Side-chain replacements in an antibody Fv directed at a BON domain-containing protein

The target was a BON domain-containing protein from Pyxidicoccus: MLPQHRVGRLRQLLATDPRTNLLDVQLRITGNRVFIAGRVESDSLRAAVEQVVREALPPEMQVVNNLSVTAYVP

The starting Fv, with its heavy chain (HC) and light chain (LC) each numbered sequentially: VH: EVQLEESGPELVKPGASVKISCKASGYTYTDADMNWLRQKPGQGLEWIGWVFASFTIYNEKFKDKATLTADTSSSIVYMHLSSLTSDDNAVYFCTRNDQETNKYYWGEGTLLTVSS VL: DILMTQTPLSLPVSLGDQASISCRSSQSVVDSDGDDNLEWYLQKPGQSPTLLIYKASNRASGVPDRFSGSGSGTDFTLKISRVEAEDLGVYYCFQEGDDVYTFGAGTKLEVK

Predicted starting complex, target first:
Amino acid sequence: MLPQHRVGRLRQLLATDPRTNLLDVQLRITGNRVFIAGRVESDSLRAAVEQVVREALPPEMQVVNNLSVTAYVP
Amino acid sequence: EVQLEESGPELVKPGASVKISCKASGYTYTDADMNWLRQKPGQGLEWIGWVFASFTIYNEKFKDKATLTADTSSSIVYMHLSSLTSDDNAVYFCTRNDQETNKYYWGEGTLLTVSS
Amino acid sequence: DILMTQTPLSLPVSLGDQASISCRSSQSVVDSDGDDNLEWYLQKPGQSPTLLIYKASNRASGVPDRFSGSGSGTDFTLKISRVEAEDLGVYYCFQEGDDVYTFGAGTKLEVK
């Protein structure tokens, strides 16, 4: 896959990694920070998303995780 | 196609505050990140800041002037400008750079006039 | 903050001439992917700015081939091979290579 869309690559990774398997996570990169937003069903899933993203980034990039945890996922 | 619709012109007195809105339409899109810019009459463009969900980044020049917020349920982004003076006379633009598509969108601009 | 210096500030031309506008940043605008986060905008009189070039050298959709962007790191150039009347206006470079974004002061392209 061409690297011209790092956000798209991260979204694809979150969709395919067995720890996350998510399609609806919002991502934005500015400077050296990756901002994550959206809703997930548990604290463990929130942590898994951050871990998957962090593993895919160069060490100088920071992950800013704003995923909210909801007790009910419709 | 995404469109950015800004709130209409504002005429306010010195010392007042104003809240300018930018609504994104073309709802197949996830929550908008949004930039705010200004352009004083006959002058260049200045970047004010950026908002994405609850995250904000400000140009240091505008940290005490502008507050950016987002209403993700309605796809509306707001810019609150405080303690207005004639130095704040400008057209204010909202813009979006979609990092997944490399498409760029601009609002039509909101004219703010601070009159004595 | 990254300072963006545009030269010239005013560029009078005859229609049909080549035009060249320079933009220099005080720091590299290269992101972690190796892309130059440098854009060029044209603002025609009475209009909102429109995107011409993104990532230093890529023409935005609908932008004629006579516009080209070049450069990397800190030094960037916008060239117009044959200036047409519709190209008149103010050109801005804009960087988003840092989390605080900045514009150049603008270059007014006008008829001699």

All structures and binding outcomes described here came from computation, and none was measured.

The first trial put leucine in place of HC Thr30 and threonine in place of HC Asp31, and scored level with the starting design. HC position 30 only grazed target Gln26 with either side chain, while Thr31 gave up most of the packing that the aspartate had made on that glutamine. This packing apparently mattered little, and the starting design remained the incumbent, the best design so far.

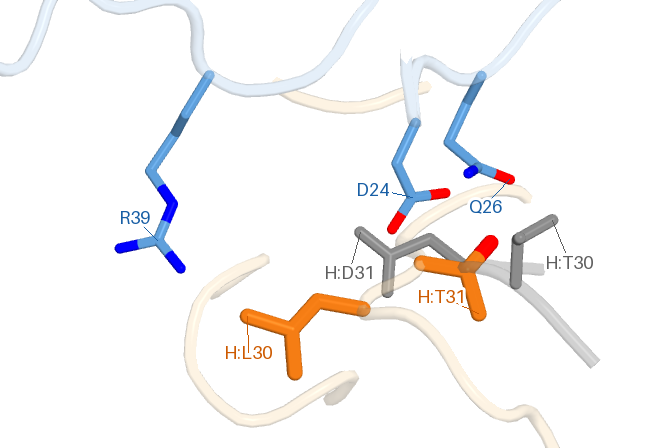
Leucine in place of HC Thr30 and threonine in place of HC Asp31 near target Asp24, Gln26 and Arg39, with old side chains gray, new ones orange and target residues blue. Only one of the repeated predictions is pictured each time, with dashes for its possible hydrogen bonds; the discussion ignores those that don't recur across predictions.

Asparagine in place of HC Thr30 made no appreciable predicted difference. The new residue hydrogen-bonded through its backbone to target Gln26, HC Asp31 traded its packing there for a salt bridge with target Arg11, and HC Asn102 reached target His5. The added polar contacts brought no net benefit, and the replacement was dropped.

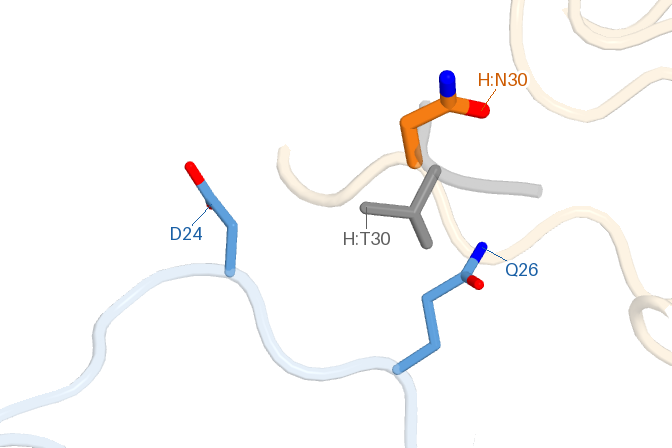
Asparagine in place of HC Thr30, with target Asp24 and Gln26.

Valine in place of HC Phe52 gave a predicted loss. The phenyl ring, in CDR-H2, had lain against target Gln26, Arg28, Phe35 and Ala37, all on strands. With valine the complex could not be modelled reliably, which suggested that a short, branched side chain could not cover this surface.

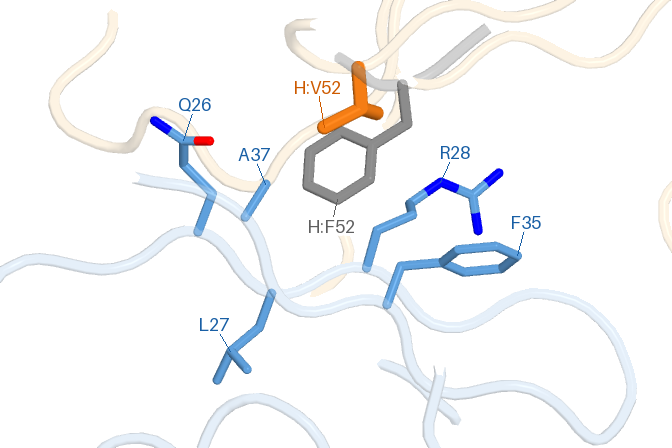
Valine in place of HC Phe52, with target Gln26, Arg28, Phe35 and Ala37.

With lysine in place of HC Gln99, the design scored about the same as the incumbent. The CDR-H3 glutamine had touched target Val7, Arg28 and Ile29 and hydrogen-bonded to the backbone of that isoleucine. Lysine found no lasting partner, and the Fv shifted, so that HC Asp31 took over from HC Glu100 in pairing with target Arg11. The rearrangement may have offset the missing contacts, but glutamine stayed.

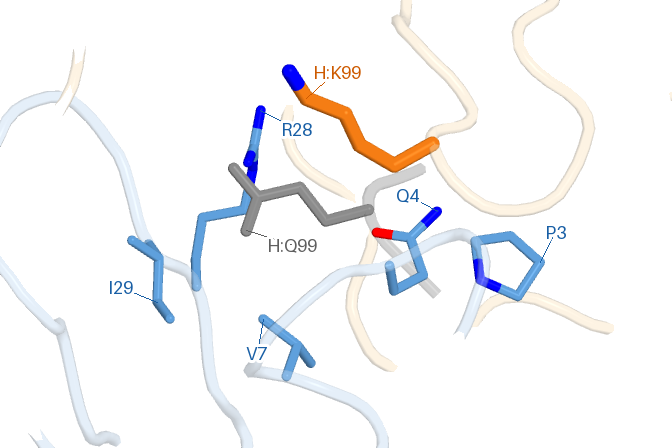
Lysine in place of HC Gln99, with target Val7, Arg28 and Ile29.

Threonine in place of HC Phe52, together with histidine in place of LC Lys55, scored below the incumbent. No dependable binding geometry emerged. Since the lysine had made no consistent contact, and valine at HC position 52 had fared similarly, removal of the ring was the likelier cause.

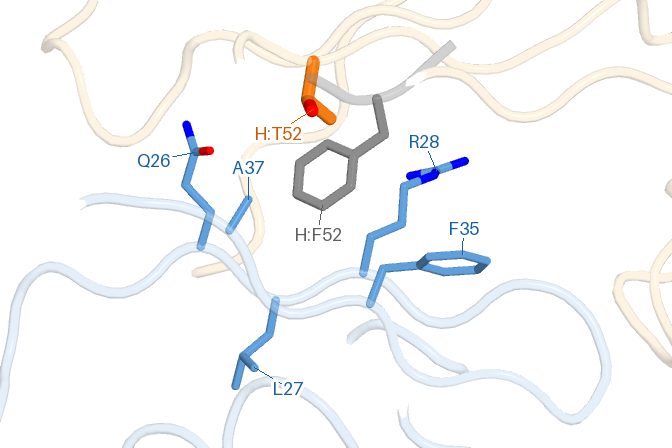
Threonine in place of HC Phe52, with target Gln26, Arg28, Phe35 and Ala37.

Leucine in place of HC Ala32 and serine in place of HC Lys103 left the prediction essentially unchanged. Neither position engaged the target steadily before or after. Nearby, HC Asp31 gained contacts with target Arg11 and Arg28, while HC Glu100 came away from target Val7. The pair was not kept.

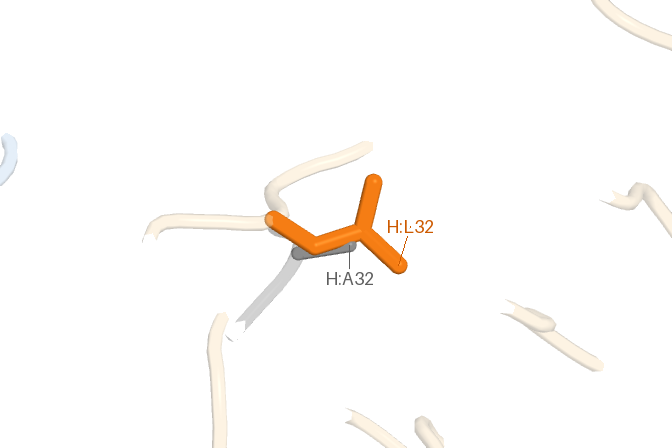
Leucine in place of HC Ala32, with no target residue near enough to be drawn.

Glutamate in place of HC Ser54 and methionine in place of LC Asp33 produced a predicted gain. Glutamate preserved the serine's hydrogen bond to target Asn66 and, being longer, also packed against it. In CDR-L1, methionine gave up the aspartate's salt bridge with target Arg6 but still lay against that residue, hydrogen-bonded to it through the backbone, and reached target Leu57, Pro58 and Met61. A flexible nonpolar side chain plausibly suited this hydrophobic patch, although the trial did not separate the two replacements. Both entered the new incumbent.

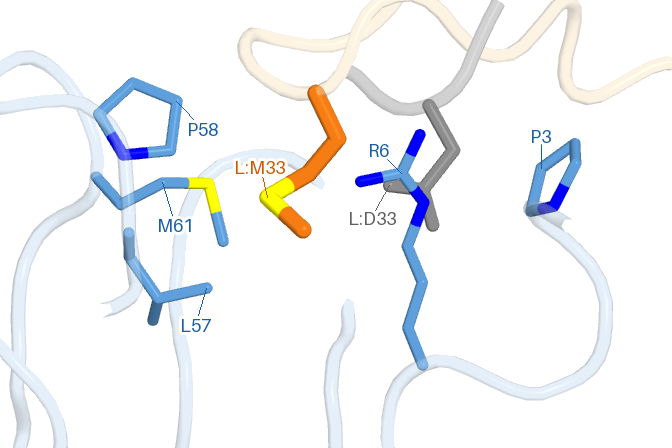
Methionine in place of LC Asp33, with target Arg6, Leu57, Pro58 and Met61.

Aspartate in place of HC Glu100 and leucine in place of LC Met33 scored on a par with that incumbent. The shorter acid kept the salt bridge with target Arg11 but no longer packed against it or target Val7. Leucine still covered target Arg6, Pro58 and Met61, suggesting that the patch accepted another nonpolar side chain. Neither replacement was adopted.

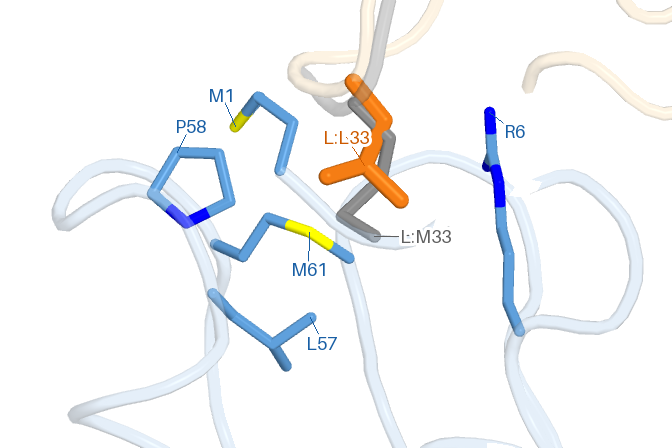
Leucine in place of LC Met33, with target Arg6, Leu57, Pro58 and Met61.

Phenylalanine in place of HC Tyr29 scored above the incumbent and was carried forward. Tyrosine had only brushed target Arg11, and phenylalanine had no persistent contact, so direct interactions did not explain the result. Removing the hydroxyl may have let CDR-H1 settle differently: HC Thr30 gained a hydrogen bond to target Gln26, and farther away LC Met33 met target Ile29.

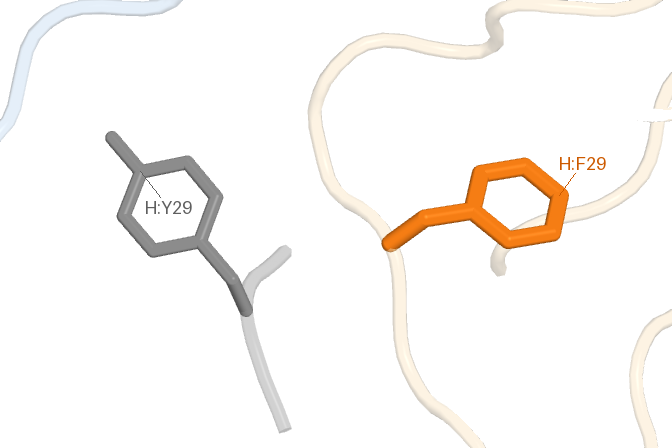
Phenylalanine in place of HC Tyr29, with the old binder laid onto the new pose and no target residue near enough to be drawn.

Glutamate in place of LC Met33 and lysine in place of LC Asp99 brought a large predicted loss. The methionine had occupied the hydrophobic patch, and the aspartate had formed a salt bridge with target Arg33. The variant could not be placed on the target with confidence. Putting a charge on the patch and a lysine opposite an arginine could each have contributed.

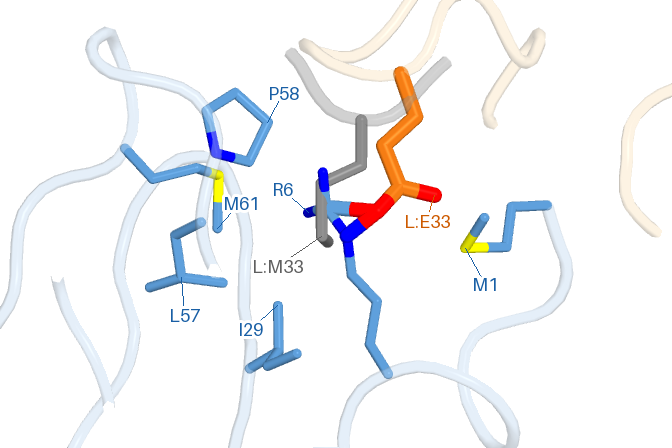
Glutamate in place of LC Met33, with target Arg6, Ile29, Pro58 and Met61.

When leucine was put in place of HC Ala53, the design fell below the incumbent. Alanine had made only glancing contact with target Ala37, whereas leucine packed against target Gln26. The contacts did not account for the loss, though extra bulk beside HC Phe52 may have been hard to accommodate.

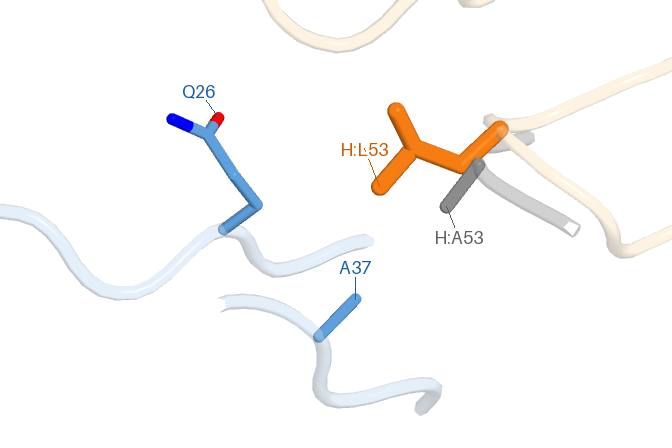
Leucine in place of HC Ala53, with target Gln26 and Ala37.

Tyrosine in place of HC Asp33 and asparagine in place of LC Glu96 gave neither a predicted gain nor a loss. Tyrosine kept the packing on target Arg28 and exchanged the salt bridge for a hydrogen bond, while HC Trp50 lost contact with that arginine. LC position 96 stayed at the fringe of target Thr30 and Gly31. The incumbent stood.

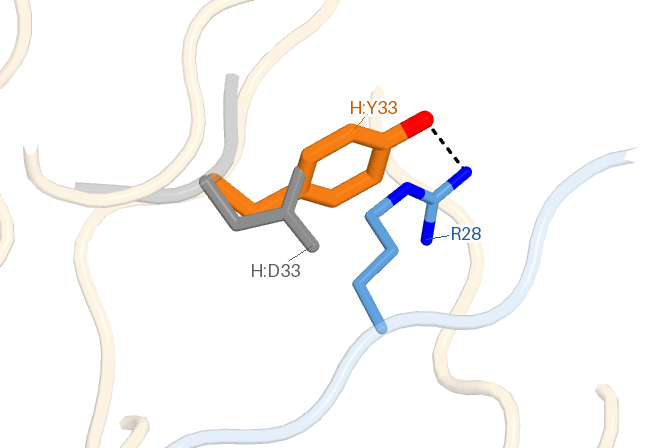
Tyrosine in place of HC Asp33, with target Arg28.

Serine in place of HC Asp31, combined with leucine in place of LC Lys55, led to a predicted loss. Serine made a backbone hydrogen bond to target Gln26 instead of packing on it, and LC position 55 scarcely reached the target in either form. Although some contacts appeared elsewhere, HC Glu54 lost its hydrogen bond to target Asn66, and LC Met33 lost its hydrogen bond to target Arg6 and its packing on target Ile29. These indirect changes may have been costly, but could not be assigned to either replacement.

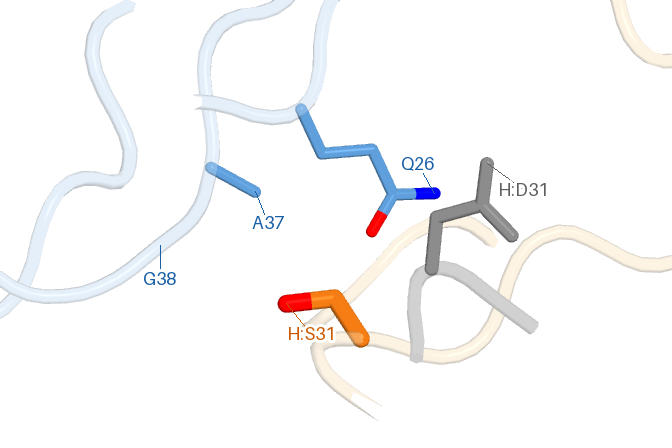
Serine in place of HC Asp31, with target Gln26, Ala37 and Gly38.

Alanine in place of LC Gly97 scored below the incumbent. Glycine had skimmed target Gly31, and alanine added only a faint touch on target Asn32. Among several shifts elsewhere, LC Tyr101 lost its hydrogen bond to target Arg28. CDR-L3 may have depended on the small size or backbone freedom of glycine.

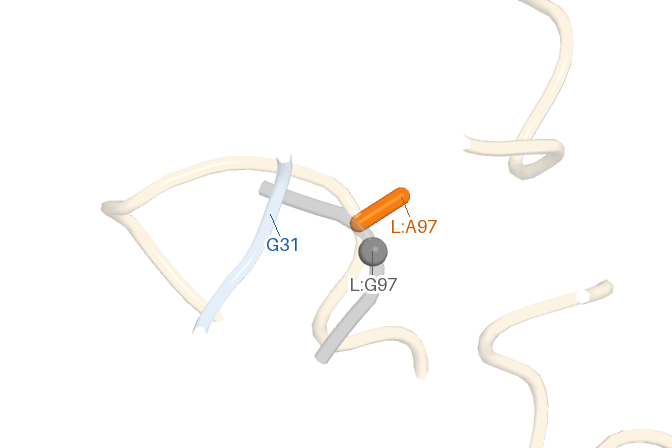
Alanine in place of LC Gly97, with target Gly31.

Tyrosine in place of HC Phe52 and arginine in place of LC Lys55 scored far below the incumbent. Tyrosine hydrogen-bonded to target Gln26, but of the phenylalanine's broad packing it retained only the contact with target Ala37. The new arginine lay against target Gln4, with its positive charge near target Arg6, and HC Arg96 came close to target Arg28. Poorer ring packing and charge repulsion were both plausible causes.

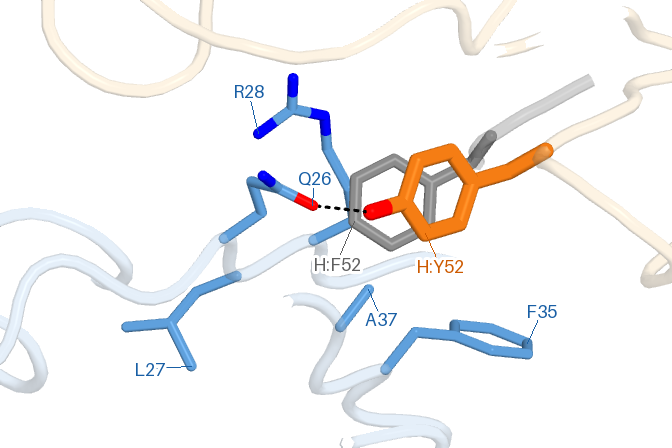
Tyrosine in place of HC Phe52, with target Gln26, Leu27, Arg28, Phe35 and Ala37.

Aspartate in place of LC Met33, a return to the starting residue, gave a predicted loss. The salt bridge with target Arg6 came back, but packing on target Ile29, Pro58 and Met61 disappeared. This single replacement isolated the value of the methionine and suggested that covering the hydrophobic patch was worth more than an ion pair at this position.

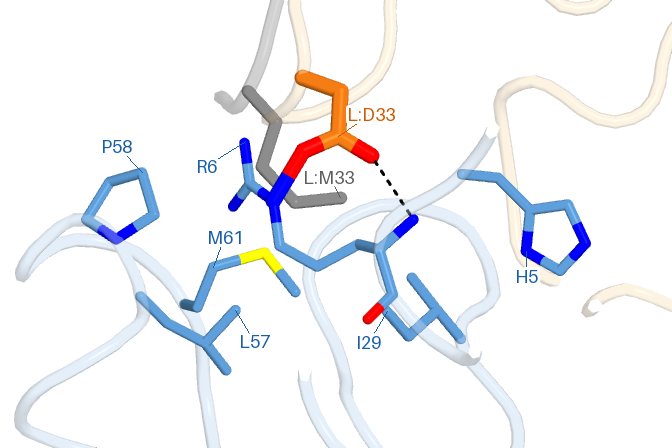
Aspartate in place of LC Met33, with target Arg6, Ile29, Pro58 and Met61.

Tryptophan in place of HC Asp33 scored about level with the incumbent and was not retained. The indole rested against target Arg28 without the aspartate's salt bridge. That arginine gained hydrogen bonds to HC Asn97 while parting from HC Trp50 and LC Tyr101. As with tyrosine, an aromatic side chain seemed a fair exchange for the acid.

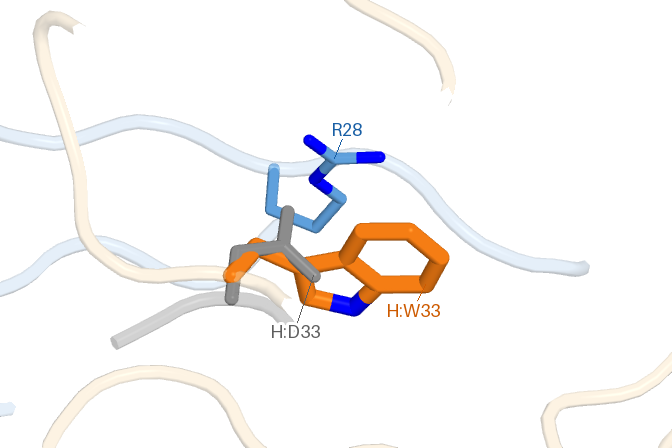
Tryptophan in place of HC Asp33, with target Arg28.

Arginine in place of HC Ile57 and alanine in place of LC Ser32 yielded a predicted gain, and both were kept. Isoleucine had lacked a stable contact, whereas arginine reached target Phe35, despite approaching the like charge of target Arg33. Alanine lost the serine's side-chain hydrogen bond to target Asn32 but kept the backbone one, added a backbone-to-backbone bond with target Gly31, and packed against target Glu60 and Met61. LC Asp98 also formed a salt bridge with target Arg33, perhaps easing the repulsion. Either replacement, or both, could have supplied the gain.

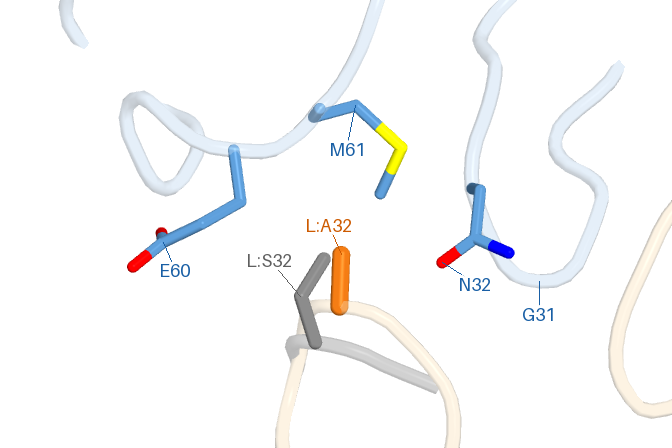
Alanine in place of LC Ser32, with target Gly31, Asn32, Glu60 and Met61.

The best design overall thus carried HC Phe29, Glu54 and Arg57 and LC Ala32 and Met33. It scored far above the starting design, and its interface was predicted with moderate confidence.

Its sequence was: VH: EVQLEESGPELVKPGASVKISCKASGYTFTDADMNWLRQKPGQGLEWIGWVFAEFTRYNEKFKDKATLTADTSSSIVYMHLSSLTSDDNAVYFCTRNDQETNKYYWGEGTLLTVSS VL: DILMTQTPLSLPVSLGDQASISCRSSQSVVDAMGDDNLEWYLQKPGQSPTLLIYKASNRASGVPDRFSGSGSGTDFTLKISRVEAEDLGVYYCFQEGDDVYTFGAGTKLEVK

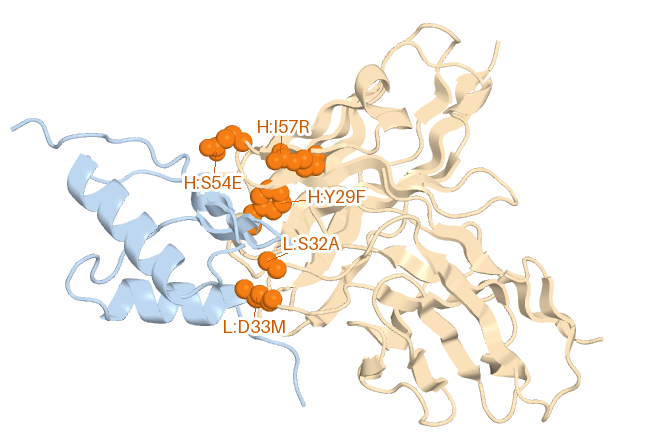
The whole final complex, with the target pale blue, the binder pale orange and the side chains that differ from the start as orange spheres.

Taken together, the predictions favored aromatic cover for the target's strands. HC Trp50, Phe52 and Phe55 gathered around target Phe35, and every design that replaced HC Phe52 scored lower. Beside them, HC Glu54 met target Asn66 and HC Arg57 added packing, although neither was tested alone. Target Arg28 accepted either an acid or an aromatic ring at HC position 33, and phenylalanine was preferred to tyrosine at HC position 29.

On the light chain, the predictions favored methionine or leucine at position 33, against target Pro58 and Met61, with a small alanine alongside in the best design. Acids met the target's arginines: LC Asp31 and Asp35 paired with target Arg6, and LC Asp98 and Asp99 with target Arg33. The changes to avoid were an acid at LC position 33, loss of the plain phenyl ring at HC position 52, and added bulk at HC Ala53 or LC Gly97. Lysine at LC position 99 and replacements of LC Lys55 were also suspect, though seen only in paired trials.